The nanobody in this study covers a patch of an orphan bacterial protein where a few strands lie alongside helices and loops, presenting a mix of charged, polar and hydrophobic side chains. Every structure and every effect on binding described here is computed by a predictive model, and none is measured.

Target: MIPVETDGFRFEFSDAIAAFVFDEKDRTKATFHGVPMKGVDVVAEFDEAYVYIEIKDYDAELASTYDVNTYSTNEELKEKRKAFKWLKNYLKYKYRDSYLYRHAEDKVEKPIHYICLLTFDNALNSKFTKGLQQELPIGRKSRRWNKSLAQSCRVLNIERWNLNFPKWPVSKVA

Starting nanobody: QVQLVETGGGLVQPGGSLRLSCTASGFDVSYNAPTWYRQAPGKQRELVAVIQVVGNRTNYTDSVRGRFTISRDNTKNMVYLQMNSLKPEDTAVYYCNVNDDESWGQGTQVTVSS

Structure prediction before any mutation:
Amino acid sequence: MIPVETDGFRFEFSDAIAAFVFDEKDRTKATFHGVPMKGVDVVAEFDEAYVYIEIKDYDAELASTYDVNTYSTNEELKEKRKAFKWLKNYLKYKYRDSYLYRHAEDKVEKPIHYICLLTFDNALNSKFTKGLQQELPIGRKSRRWNKSLAQSCRVLNIERWNLNFPKWPVSKVA
Amino acid sequence: QVQLVETGGGLVQPGGSLRLSCTASGFDVSYNAPTWYRQAPGKQRELVAVIQVVGNRTNYTDSVRGRFTISRDNTKNMVYLQMNSLKPEDTAVYYCNVNDDESWGQGTQVTVSS
């Protein structure tokens, strides 16, 4: 079992080979990179795969900013769509830069699964899952490729994470 | 657009078996976490079984563990639920999903009654 604590959350990976904070911000640690590239928050390695994890914790007010399912006016919806699109793009490039960085480390030899832990309700996270799956090249998207760049992509909240991965429980630290 | 069609439900005696099938379109079951849910009258929809995308690991709610088996056929884009040793408490409408709260099929009724 390997614990990882970051961004206000604690993960417990019962069967990981390795798990660590990938986008390390503490300049005193050996894992600090200083390269001007985006990075996911956690990388976990298993026998059969890598898992990249991005974490965003939103309170109810901030979550409403992105909630295209709930609006009173067309103008409000328009603003929420802009925010939704921005966050979707941000998550996409978190993955792409992380992959590129890991490619430079020669650590993309296993299938890679991207999971975004966002504290939105299930309906909103479902829209983000669909949107992100349309923009990332899940599986082999080109017949010229010898390998997939991303094997899967999902957006889950804490409840759905713990239901889907009971051997990798996640909890808020404080 | 995701479309989900559940089949295989019916009336069965306690201790009996059923196999549910789910056909998915507009969605690839190999890249997502296929899931079965159920909803009994007057209750909220609850998760029954899931296939995790990482390593094809399966998980079950405690009340069905050891009796139900979730599986998939990626070439047919289908998901299955084998239900053995059925109990009256398993009576519900069963739904398959891929964690898409906006797209649900009609479900398939399972009734366990003597």

Numbering runs sequentially along each chain rather than following an antibody scheme. Replacements are always in the binder, and each candidate is built on and compared with the best design so far.

## Candidate 1: R57I

R57, in CDR2, forms salt bridges with the target's D15 and E48. Isoleucine here is predicted to weaken binding. The model cannot place this candidate with confidence, so its contacts and the cause remain uncertain.

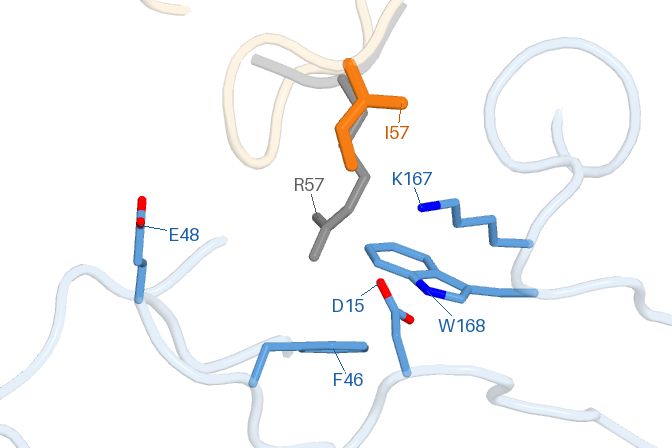
R57I near target D15 and E48, with the old side chain in gray, the new one in orange and target residues in blue. Here and below, any dashes link polar atoms that lie close in one sampled model; the discussion ignores those that don't recur across predictions.

## Candidate 2: P34M

P34, in CDR1, has no consistent contact with the target. Methionine is predicted to strengthen binding greatly and is carried forward.

M34 has no consistent contact either, but the interface adjusts: binder Q52 gains a hydrogen bond to target N164, and binder N59 one to the backbone of L163, while CDR3 loses some polar contacts. The effect is probably indirect, perhaps because removing proline's constraint lets the loops settle differently.

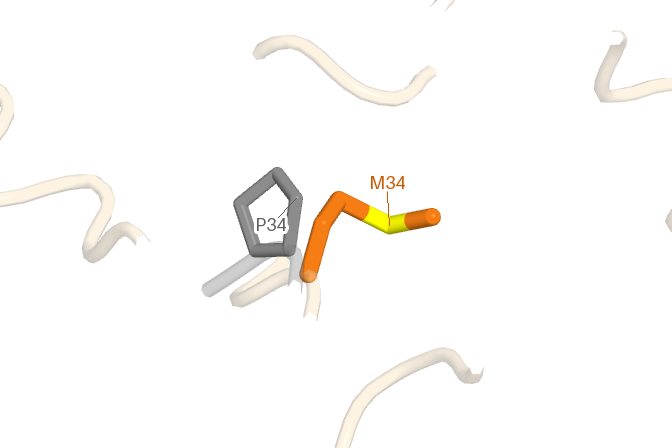
P34M, with no target residue near enough to be drawn.

## Candidate 3: Y31D + N59D

Y31, in CDR1, rests against target I138, G139 and Q151. N59, in CDR2, hydrogen-bonds to the L163 backbone and lies against P166. The two aspartates are predicted to weaken binding sharply. No reliable binding arrangement emerges, and neither replacement can be singled out.

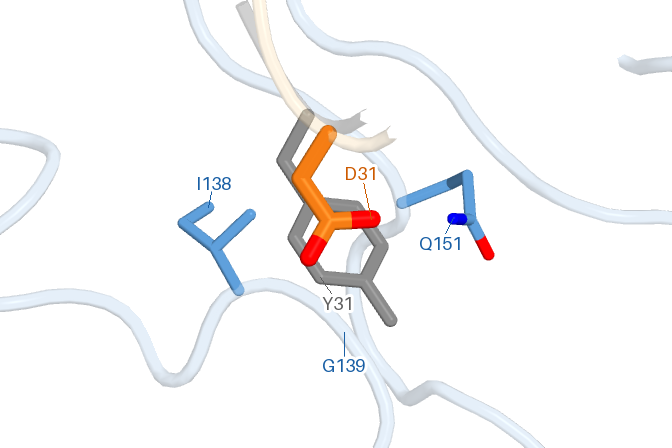
Y31D beside target I138, G139 and Q151.

## Candidate 4: Y31S + V54F

Y31 covers target I138, G139 and Q151, while V54 in CDR2 meets H113 and W168. This pair is predicted to weaken binding. F54 adds contact with target F165, but S31 only grazes its surroundings. Losing the ring at 31 may cost more than the new ring at 54 returns.

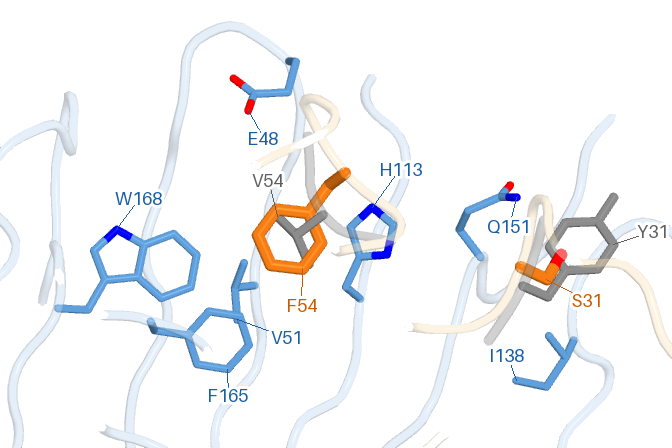
Y31S + V54F, with target I138, Q151, H113, F165 and W168.

## Candidate 5: Y31H + Q52E

Y31 again starts against target I138, G139 and Q151. Q52, in CDR2, touches N164 and F165 and hydrogen-bonds to N164. Together the replacements are predicted to strengthen binding, and both are kept.

H31 holds a ring against I138 and G139 and adds a hydrogen bond to the Q151 backbone. E52 preserves glutamine's reach and contacts, while its charge forms a salt bridge with target R154. Either or both could account for the gain.

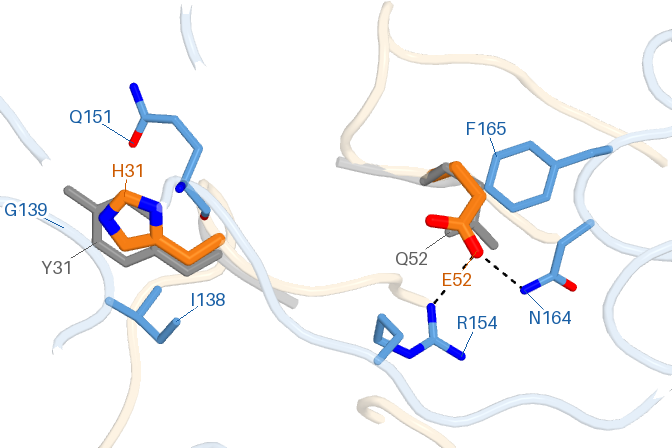
Y31H + Q52E, with target I138, G139, Q151, R154, N164 and F165.

## Candidate 6: E52D + G55R

E52 links target R154, N164 and F165, whereas G55 in CDR2 only brushes E48. The combination is predicted to weaken binding substantially.

The shorter D52 keeps its salt bridge and hydrogen bond but no longer packs against N164. R55 pairs with target D15 and E48, while binder R57 loses E48 and sits near the target's positive K167. Poorer packing or competition between the arginines may be responsible.

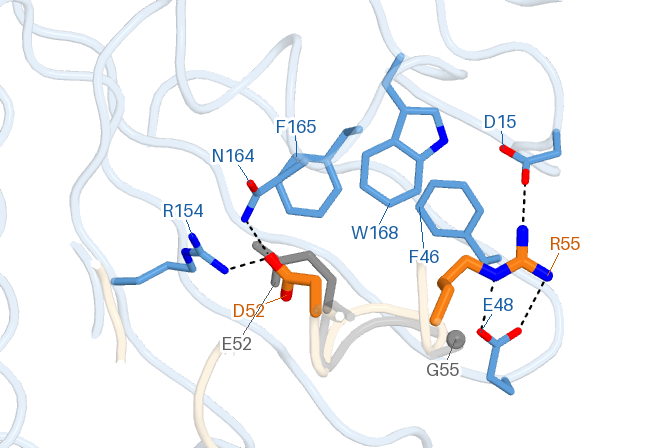
E52D + G55R, with target D15, F46, E48, R154, N164 and F165.

## Candidate 7: A33V + N59L

A33, in CDR1, sits against target R154, and N59 contacts L163 and P166. Here the prediction is much weaker binding. V33 still meets R154 and L59 still meets P166, but leucine's side chain cannot hydrogen-bond to L163. Binder V50 and E52 also lose contacts with target N164, suggesting that this stretch loosens.

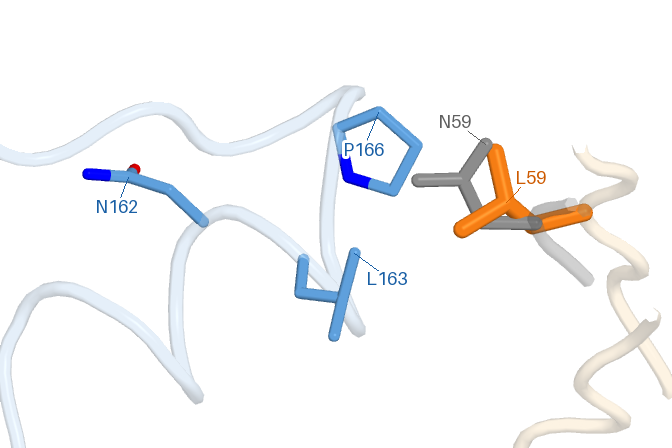
N59L beside target N162, L163 and P166.

## Candidate 8: N59E

N59 hydrogen-bonds to the target's L163 backbone and touches P166. Glutamate is predicted to weaken binding. It retains P166 but loses the hydrogen bond, plausibly because a carboxylate cannot donate one as asparagine's amide can.

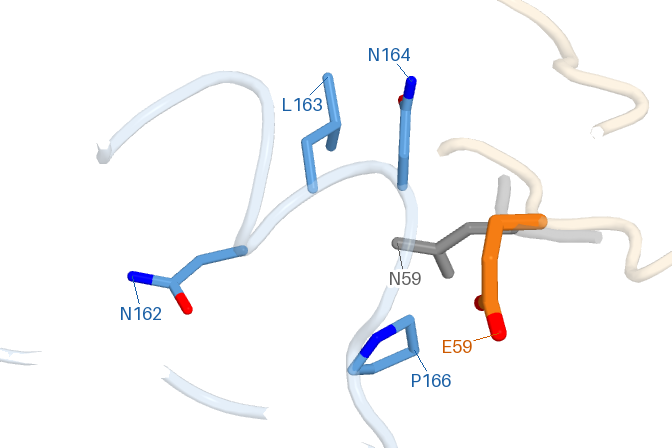
N59E beside target L163, N164 and P166.

## Candidate 9: A33S + D101I

A33 lies against target R154, and D101 in CDR3 forms a salt bridge with K130. Predicted binding is essentially unchanged, so neither replacement is kept. S33 hydrogen-bonds to R154, I101 bonds to target S126 through the backbone, and binder D100 gains a salt bridge with R154. These may offset the lost K130 pairing.

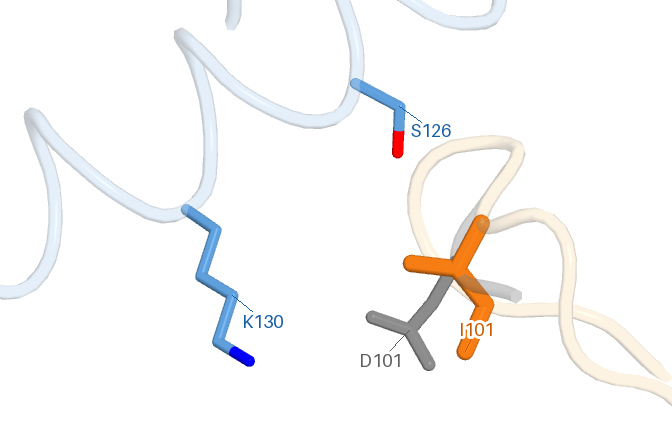
D101I beside target S126 and K130.

## Candidate 10: N59T + D100W

N59 contacts target L163 and P166. D100, in CDR3, has a backbone hydrogen bond with S126 and a salt bridge with R160. The pair is predicted to weaken binding markedly.

T59 loses the L163 hydrogen bond, W100 trades its salt bridge for packing against T129 and K130, and the binder shifts on the target. Either the lost polar contacts or tryptophan's bulk could contribute.

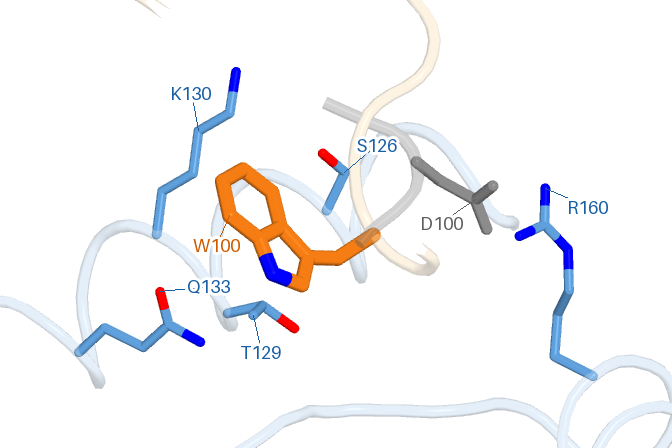
D100W among target S126, T129, K130, Q133 and R160.

## Candidate 11: N59L

This time leucine is the only replacement, at the asparagine that contacts target L163 and P166. It is predicted to weaken binding severely. The L163 hydrogen bond disappears, as do the contacts of binder V50 and E52 with N164. N59L is therefore enough to explain candidate 7, and the asparagine appears to steady its neighbors.

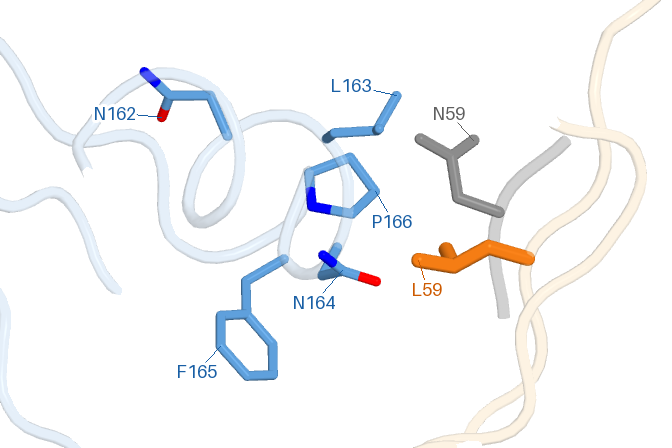
N59L beside target L163, N164, F165 and P166.

## Candidate 12: N32F + D101N

N32, in CDR1, hydrogen-bonds to target Q133, and D101 pairs with K130. Changing both is predicted to weaken binding considerably. F32 merely leans on Q133, and N101 hardly reaches S126 or K130. Since candidate 9 tolerates losing the K130 salt bridge, N32F is the likelier cause, though it is not tested alone.

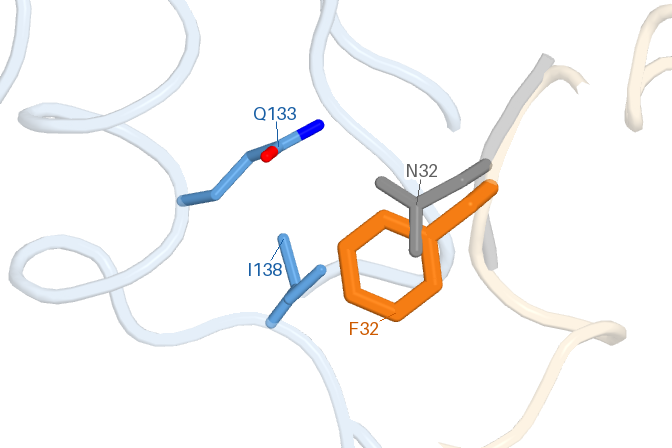
N32F beside target Q133 and I138.

## Candidate 13: E52D + N99G

E52 contacts target R154, N164 and F165. N99, in CDR3, rests on T129 and R154 and hydrogen-bonds to the latter. A large drop in binding strength is predicted.

D52 keeps R154 and F165 but loses N164, and G99 gives up asparagine's contacts. Binder Y37 and D100 also let go of target R160. Shortening two central side chains probably leaves the interface poorly supported.

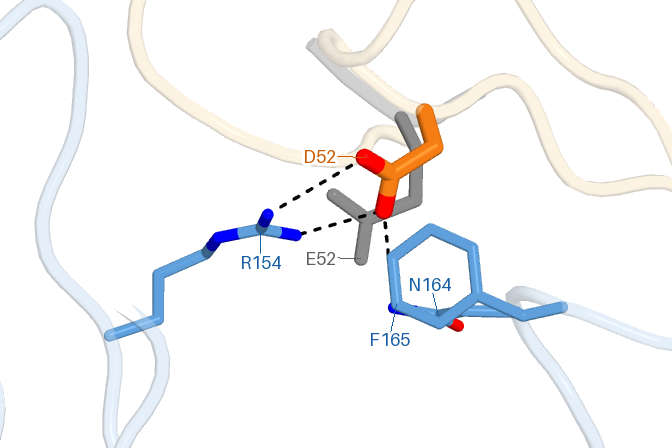
E52D beside target R154, N164 and F165.

## Candidate 14: G55S + R57S

G55 skims target E48, while R57 pairs with D15 and E48 and touches W168. The two serines leave predicted binding about level and are not kept.

S55 scarcely meets W168, but S57 hydrogen-bonds to the N164 backbone and touches F165. Arginine's salt bridges thus seem replaceable, and candidate 1 may reflect isoleucine's lack of a polar group as a substitute.

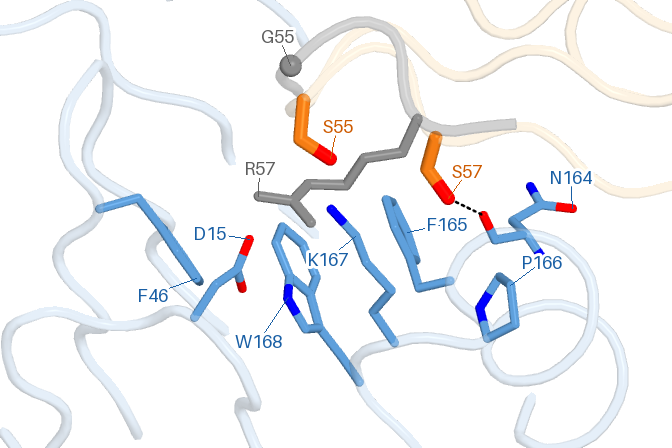
G55S + R57S, with target D15, N164, F165 and W168.

## Candidate 15: V53S + D101G

V53, in CDR2, packs against target H113 and S152, and D101 pairs with K130. The pair is predicted to make little difference to binding and is set aside. S53 hydrogen-bonds to S152, perhaps compensating for lost packing. G101 makes almost no contact, again suggesting that the K130 salt bridge is dispensable.

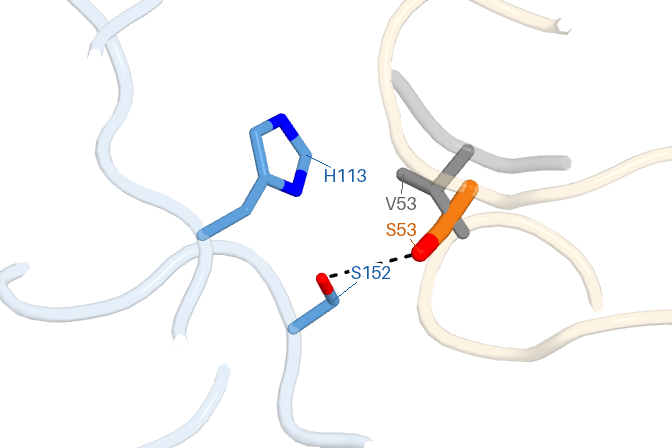
V53S beside target H113 and S152.

## Candidate 16: V54P + G55L

V54 touches target V51, H113 and W168, and G55 makes only glancing contact with E48. These replacements are predicted to strengthen binding, and both join the best design so far.

P54 packs against H113, F165 and W168, and L55 reaches F46, E48 and W168. Binder R57 loses its E48 salt bridge. Covering this aromatic patch likely outweighs that loss, and proline may stiffen the loop, but the two contributions cannot be separated.

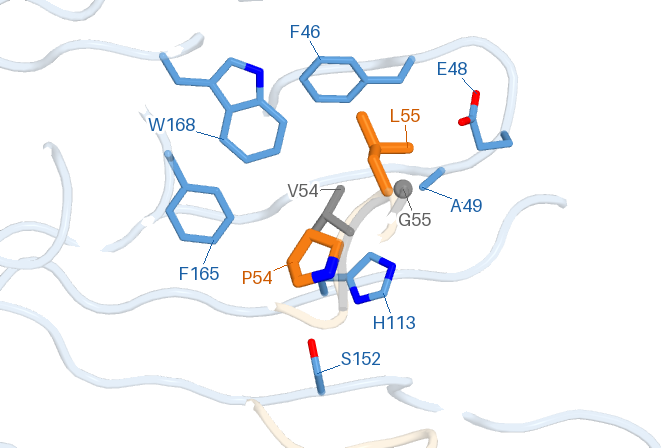
V54P + G55L, with target F46, E48, H113, F165 and W168.

## Candidate 17: E52Y

E52 packs against target R154, N164 and F165, forming a salt bridge with the first and a hydrogen bond with the second. Tyrosine is predicted to weaken binding greatly. It lies along N164, F165 and P166 and bonds to the N164 backbone, but abandons R154. The ring seems a poor substitute for a slender side chain that spans both sites.

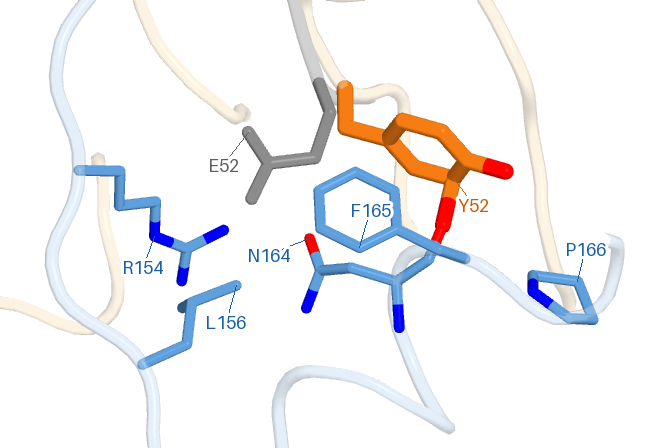
E52Y beside target R154, N164, F165 and P166.

## What this target wants

The best design overall is candidate 16, carrying Y31H + P34M + Q52E + V54P + G55L. It has a confidently modelled interface and is predicted to bind far more strongly than the starting nanobody.

Final nanobody: QVQLVETGGGLVQPGGSLRLSCTASGFDVSHNAMTWYRQAPGKQRELVAVIEVPLNRTNYTDSVRGRFTISRDNTKNMVYLQMNSLKPEDTAVYYCNVNDDESWGQGTQVTVSS

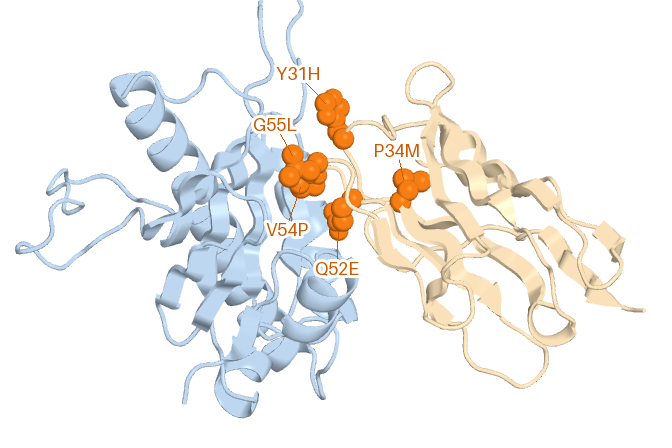
The final complex, with the target in pale blue, the binder in pale orange and the side chains that differ from the start as orange spheres.

The predictions favor an interface centered on CDR2. Binder position 59 wants asparagine, bonded to the target's L163 backbone, and position 52 suits glutamate, which reaches both R154 and N164. Proline and leucine at 54 and 55 together cover the target's F46, H113, F165 and W168.

In CDR1, the predictions favor methionine over proline at 34, despite its lack of direct contact. Evidence from paired replacements points to a ring at 31 against target I138 and G139, and an asparagine at 32 facing Q133. In CDR3, it supports keeping N99 and D100 near the target's R154 and R160. Positions 33, 53 and 101 look more tolerant.

The predictions argue against leucine or glutamate at 59, tyrosine at 52 and isoleucine at 57. Aspartate at 52, and aspartate or threonine at 59, also fare badly, though only tested in pairs. Overall, they favor hydrophobic side chains on the aromatic patch and well-placed polar ones along R154, L163 and N164.